Interviewer: The target is a two-component hybrid sensor and regulator from Alcanivorax: MQDGSLLDAELVSELQEIMGQNFQMLVESFRRDGEQRLAAMEKALKAEDKEALRRQAHSLKGSSSNLGAVRVVDVCVALELAVSNRELANVPVLLECLKQQFRQACTALQACLA

The starting antibody Fv is: VH: QVQLQESGPGLVKPSETLSLTCTVSGFSVSRAELHWVRQAPGKGLEWLGVIGRYGVTDYNTPFTSRLTISVDTSKNQFSLKLSSVTAADTAVYYCARGVLHALDHWGQGTLVTVSS VL: EIVLTQSPDFQSVTPKEKVTITCRASQSVSNKFHWYQQKPDQSPKLLIKHASELESGIPSRFSGSGSGTDFTLTINSLEAEDAATYYCQQGADNKITFGQGTKLEIK

Designer: Every structure and binding effect we discuss is computed, not measured.

Interviewer: Numbering sequentially along the binder's heavy (H:) and light (L:) chains, is the interaction likely to be reinforced by Y to S at position H:54 with N to S at L:94?

Designer: No, it's predicted to be badly undermined. H:Y54 hydrogen-bonds to target D8 and rests against S65 and V70, while L:N94 meets target G62 and hydrogen-bonds to N66. Serine may be too short for either job, but this candidate can't be placed reliably, so the parent sequence stays.

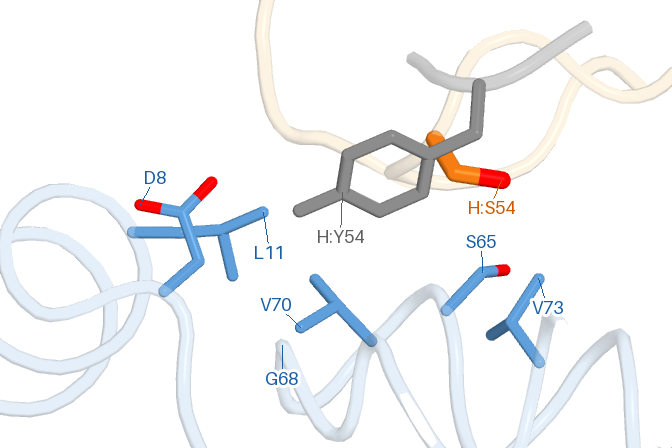
Y to S at H:54, with the old side chain gray, the new one orange, and target residues including D8, S65 and V70 blue. Dashes in these pictures mark polar contacts in a single prediction; only those that persist from model to model count as bonds in the text.

Interviewer: What verdict would you give T to Y at position H:57 with K to H at L:32?

Designer: Neutral; predicted binding is about flat. The backbone hydrogen bond from H:57 to target H58 fades to a slight contact. L:K32 only grazes target S29, and histidine merely brushes L26, S29 and D33, adding nothing substantial.

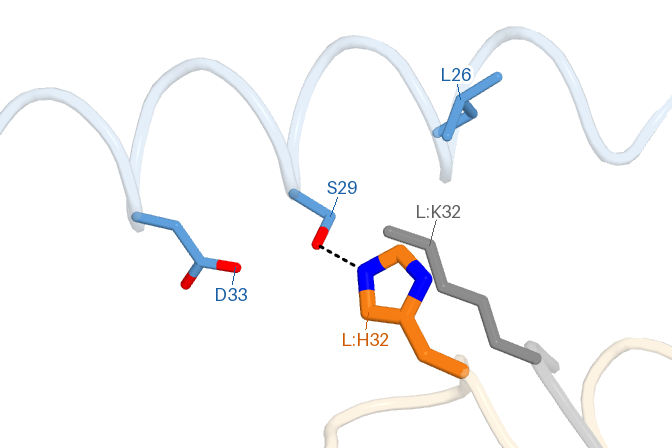
K to H at L:32, beside target L26, S29 and D33.

Interviewer: Is binding lost with R to Y at position H:53?

Designer: No, a large gain is predicted. Arginine forms salt bridges with target D8 and E14 and leans on L11. Tyrosine keeps the leucine contact, while H:R31 picks up a bridge to D8. An uncharged ring probably suits that hydrophobic spot better, with the other arginine serving the acid. This becomes the parent sequence.

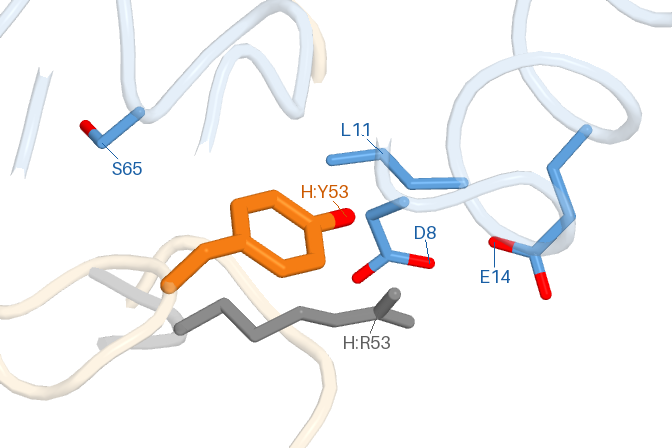
R to Y at H:53, with target D8, L11, E14 and S65.

Interviewer: Are R to S at position H:31 and L to F at H:100 likely to reinforce the interaction?

Designer: No, they're expected to weaken it greatly. H:R31 pairs with target D8 and E10, and H:L100 nestles among target L15, M19 and L26. Serine gives up the charge and phenylalanine may fit poorly, but there is no dependable structure to separate the effects.

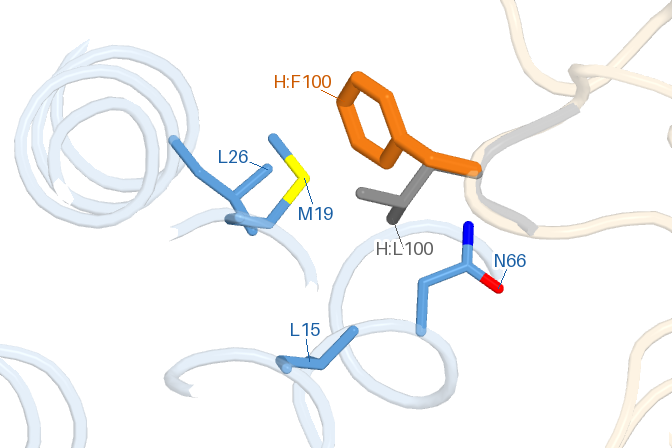
L to F at H:100, overlaid on the parent's pose near target L15, M19, L26 and N66.

Interviewer: How would you judge Y to R at position H:54?

Designer: Very unfavourable; modelled binding drops sharply. Tyrosine lies across target D8, S65, G68 and V70 and hydrogen-bonds to D8. Arginine's placement is uncertain, but a charge complementary to D8 seems no substitute for that ring.

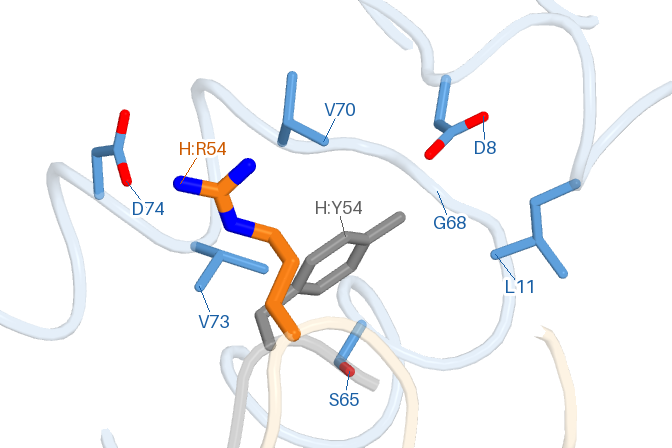
Y to R at H:54, near target D8, S65, G68 and V70.

Interviewer: Is binding lost with D to P at position H:58 and H to D at H:101?

Designer: Yes, predicted binding declines steeply. In this parent, H:D58 only skims target H58, and H:H101 skims target N66. Those contacts don't explain the loss, and the candidate has no trustworthy pose. Proline might strain the backbone, or the new charge might be poorly accommodated.

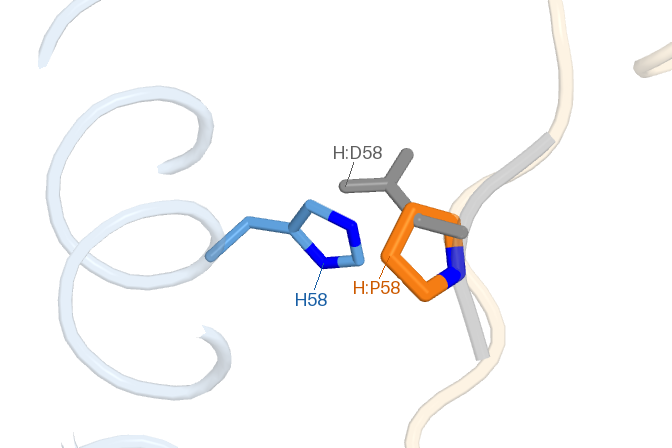
D to P at H:58, overlaid on the parent's pose beside target H58.

Interviewer: Is Y to F at position H:53 likely to strengthen the interaction?

Designer: No, it's predicted to stay much as it is. Both rings sit against target L11, which suggests the hydroxyl contributes little. The parent keeps tyrosine.

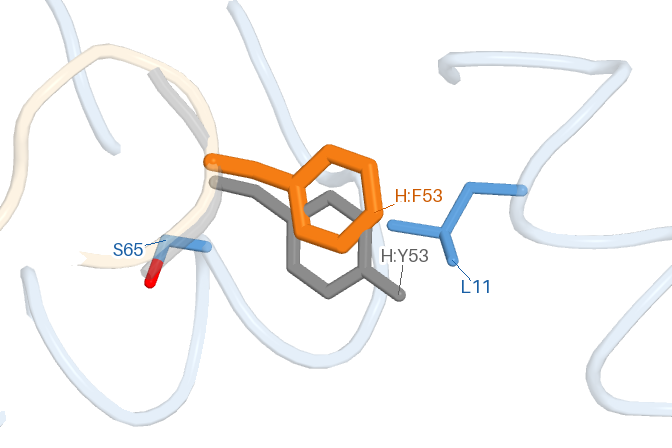
Y to F at H:53, with target L11 and S65.

Interviewer: What's your verdict on L to H at position H:100 with H to S at L:50?

Designer: Unfavourable; computed binding goes down. H:H100 keeps target L26 and hydrogen-bonds to the N66 backbone, but lets go of L15 and M19. Serine at L:50 also loses a faint touch on M19. Thinner cover of this hydrophobic patch may outweigh the extra contacts made by H:R31 and H:Y53.

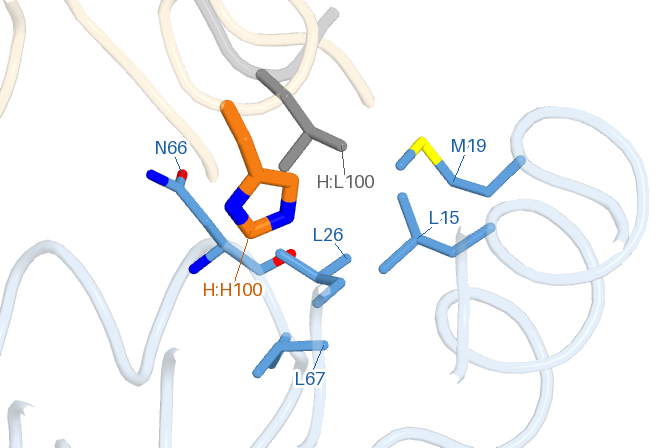
L to H at H:100, among target L15, M19, L26 and N66.

Interviewer: Is binding lost with L to I at position H:100 and S to D at L:30?

Designer: No, it's predicted to improve. Isoleucine retains target L15, M19 and L26. Where serine has no stable partner, L:D30 hydrogen-bonds to target S29 and forms a salt bridge with R32, despite the like charge of D33 nearby. L:K32 also bonds to S29, and L:H50 meets target N22. The added polar contacts plausibly help, though neither change is tested alone. Both enter the parent sequence.

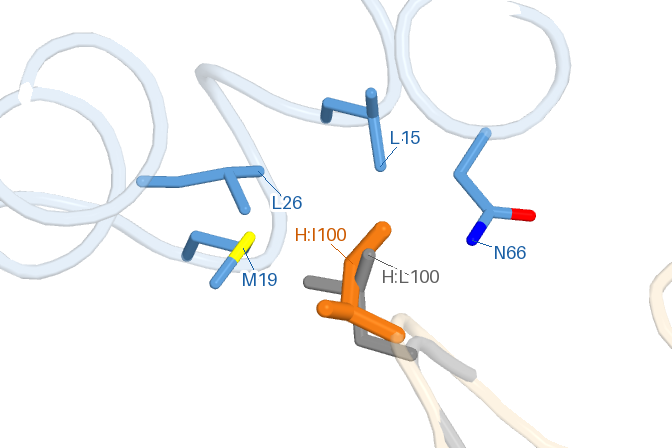
L to I at H:100, among target L15, M19, L26 and N66.

Interviewer: Would R to G at position H:31 with Y to A at H:53 reinforce the interaction?

Designer: No, a severe weakening is predicted. Glycine loses the salt bridge to target D8, and alanine only brushes L11 and S65, whereas tyrosine sits against L11. Both seem too small to hold this region.

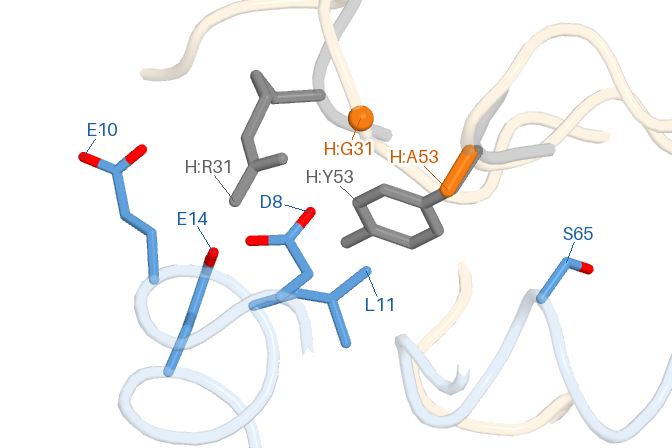
Y to A at H:53 and R to G at H:31, near target D8, E10, L11 and S65.

Interviewer: What verdict does D to N at position L:93 get?

Designer: Neutral; expected binding hardly moves. Aspartate's salt bridge with target R37 becomes a glancing contact, so that charge pair appears to bring little net benefit.

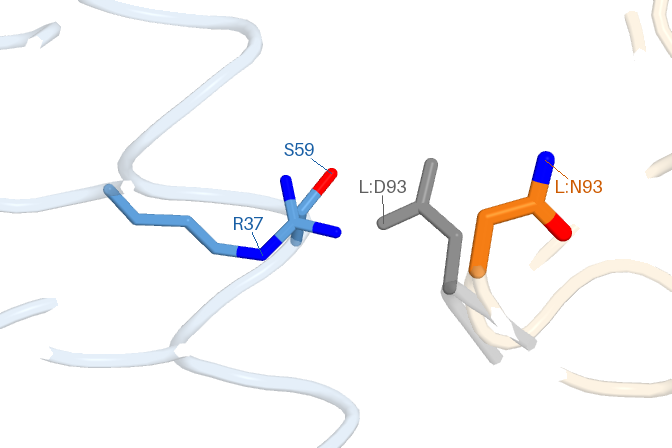
D to N at L:93, with target R37 and S59.

Interviewer: Is binding lost with D to Q at position L:93?

Designer: No, it's preserved in the prediction. The longer amide also just grazes target R37. L:K32 loses a salt bridge to target D33 while H:R31 gains one to target E10, perhaps compensating. The parent keeps aspartate.

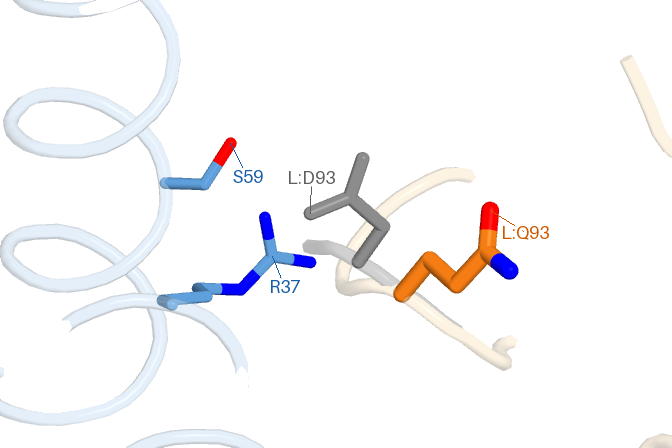
D to Q at L:93, with target R37 and S59.

Interviewer: Is the interaction likely to be reinforced by D to G at position H:58 with I to F at H:100?

Designer: No, it's modelled as far weaker. Glycine drops the hydrogen bond to target H58. Phenylalanine keeps target L26 but trades L15 and M19 for N66 and L67, and L:K32 loses its bridge to D33. The patch may prefer a branched aliphatic shape to a ring, though glycine could share the blame.

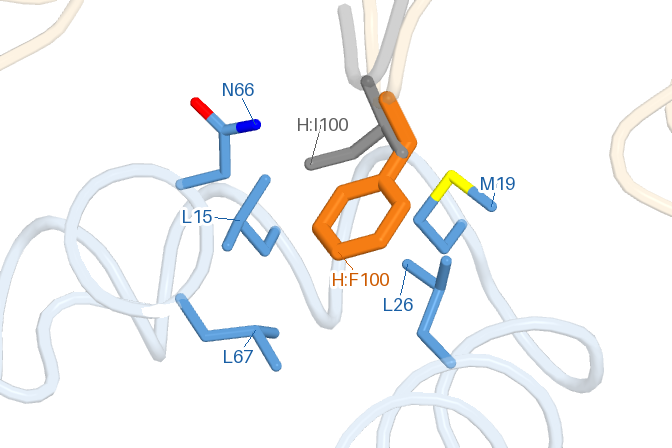
I to F at H:100, among target L15, M19, L26, N66 and L67.

Interviewer: How do you rate V to Q at position H:56 with D to S at H:58?

Designer: Strongly unfavourable; predicted binding falls a long way. Glutamine still lies against target K61 and S65, but serine loses the hydrogen bond to target H58. The bridge from L:K32 to D33 goes too, though that loss is tolerated with L:Q93. I suspect the missing hydrogen bond, or the swap of compact valine for a flexible polar chain.

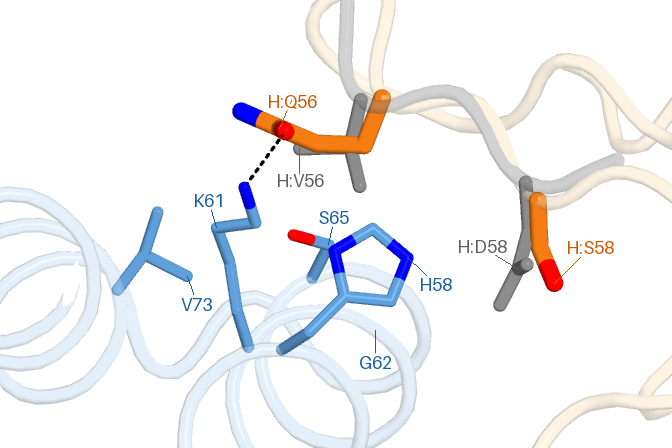
V to Q at H:56 and D to S at H:58, near target H58, K61 and S65.

Interviewer: Does binding suffer with Y to V at position H:53 and H to T at L:50?

Designer: Yes, a large decline is predicted. Valine keeps target L11 and adds S65 and N66, including a backbone hydrogen bond, but H:Y54 and H:V56 each lose some packing. Threonine gives up histidine's contacts with target M19 and N22. The local gain seems outweighed by these wider losses.

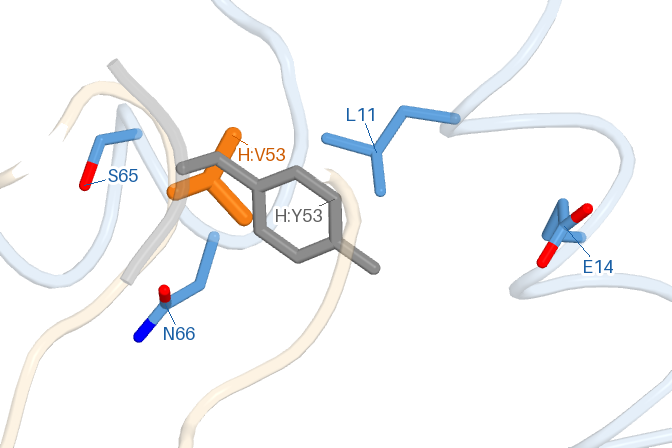
Y to V at H:53, with target L11, E14, S65 and N66.

Interviewer: Is G to E at position H:55 likely to reinforce the interaction?

Designer: No, it's expected to be left about as it is. Neither residue makes lasting contact with the target, even though both neighbours do. Glycine stays.

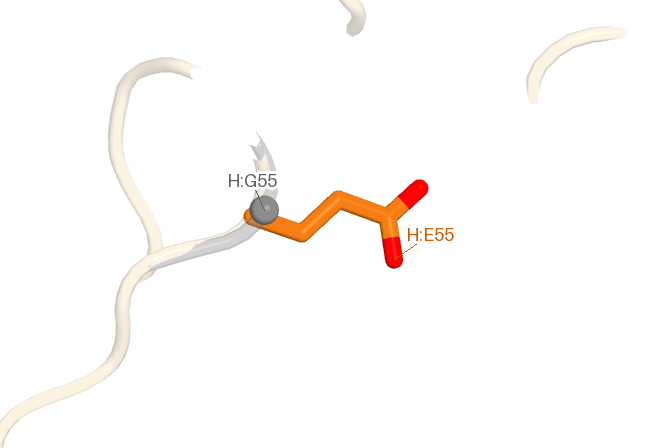
G to E at H:55, with no target residue close enough to draw.

Interviewer: What's the verdict on R to F at position H:31 with V to Y at H:99?

Designer: Very unfavourable; computed binding goes far down. Phenylalanine cannot replace arginine's salt bridge to target D8, and tyrosine may crowd target I18, which valine only skims. Without a reliable pose, both explanations are tentative.

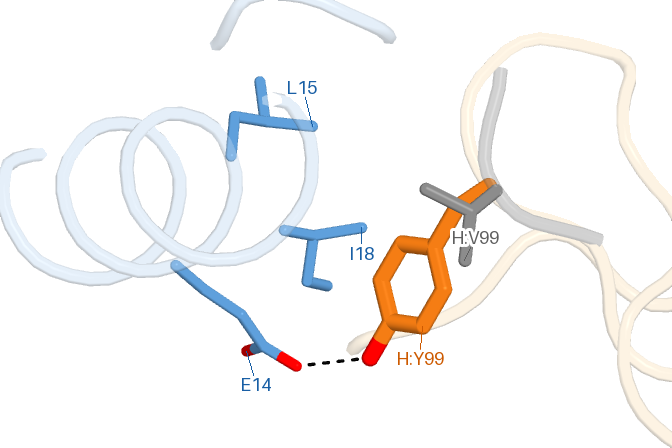
V to Y at H:99, near target E14, L15 and I18.

Interviewer: Is binding lost with E to T at position L:53 and D to W at L:93?

Designer: No, a gain is predicted. Threonine preserves the hydrogen bond to target N22. Tryptophan gives up the R37 salt bridge to spread over target L26, S29, F30, D33, S63 and L67, hydrogen-bonding to S29. H:R31 gains a bridge to target E10, while H:I100, L:K32 and L:N94 lose contacts with target M19, D33 and G62, respectively. The broad indole packing probably outweighs those losses, though its effect isn't isolated. Both changes are kept.

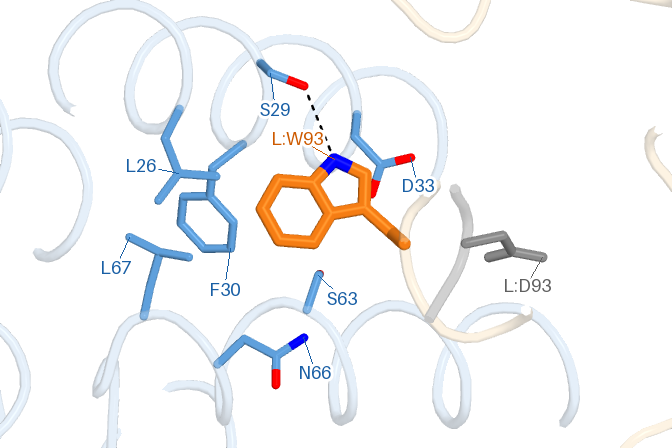
D to W at L:93, among target L26, S29, F30, D33, S63 and L67.

Interviewer: Which candidate ranks best overall?

Designer: That last one, predicted to bind far better than the start. It carries H:Y53, H:I100, L:D30, L:T53 and L:W93: VH: QVQLQESGPGLVKPSETLSLTCTVSGFSVSRAELHWVRQAPGKGLEWLGVIGYYGVTDYNTPFTSRLTISVDTSKNQFSLKLSSVTAADTAVYYCARGVIHALDHWGQGTLVTVSS VL: EIVLTQSPDFQSVTPKEKVTITCRASQSVDNKFHWYQQKPDQSPKLLIKHASTLESGIPSRFSGSGSGTDFTLTINSLEAEDAATYYCQQGAWNKITFGQGTKLEIK

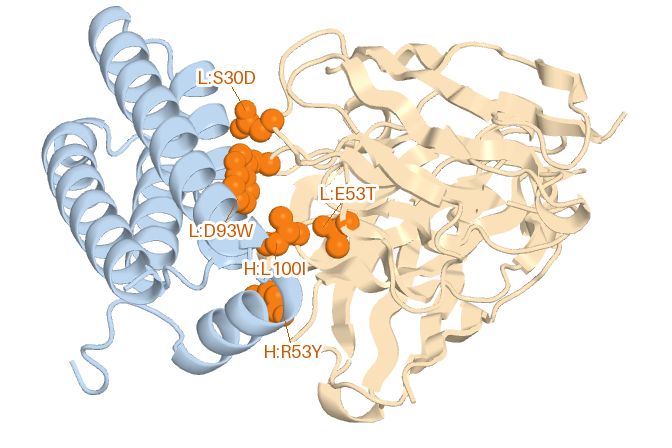
The whole final complex, with the target pale blue, the binder pale orange and side chains that differ from the start as orange spheres.

Interviewer: What does this target want from a binder?

Designer: The predictions favour well-fitted hydrophobic contacts: tyrosine or phenylalanine at H:53 against target L11, tyrosine at H:54 across D8, S65 and V70, and isoleucine or leucine at H:100 against L15 and L26. The best candidate adds tryptophan at L:93 over target L26, F30 and L67, where the salt bridge it replaces seems dispensable.

Around these, they favour keeping H:R31 by target D8 and E10, H:V56 against K61 and S65, H:D58 bonded to target H58, L:D30 bonded to S29, and L:H50 and L:T53 by N22. They argue against arginine at H:53 or H:54. On the less direct evidence of paired changes, they also discourage rings at H:100, small residues at H:53, H:54 or L:50, and removing the charges at H:31 or H:58.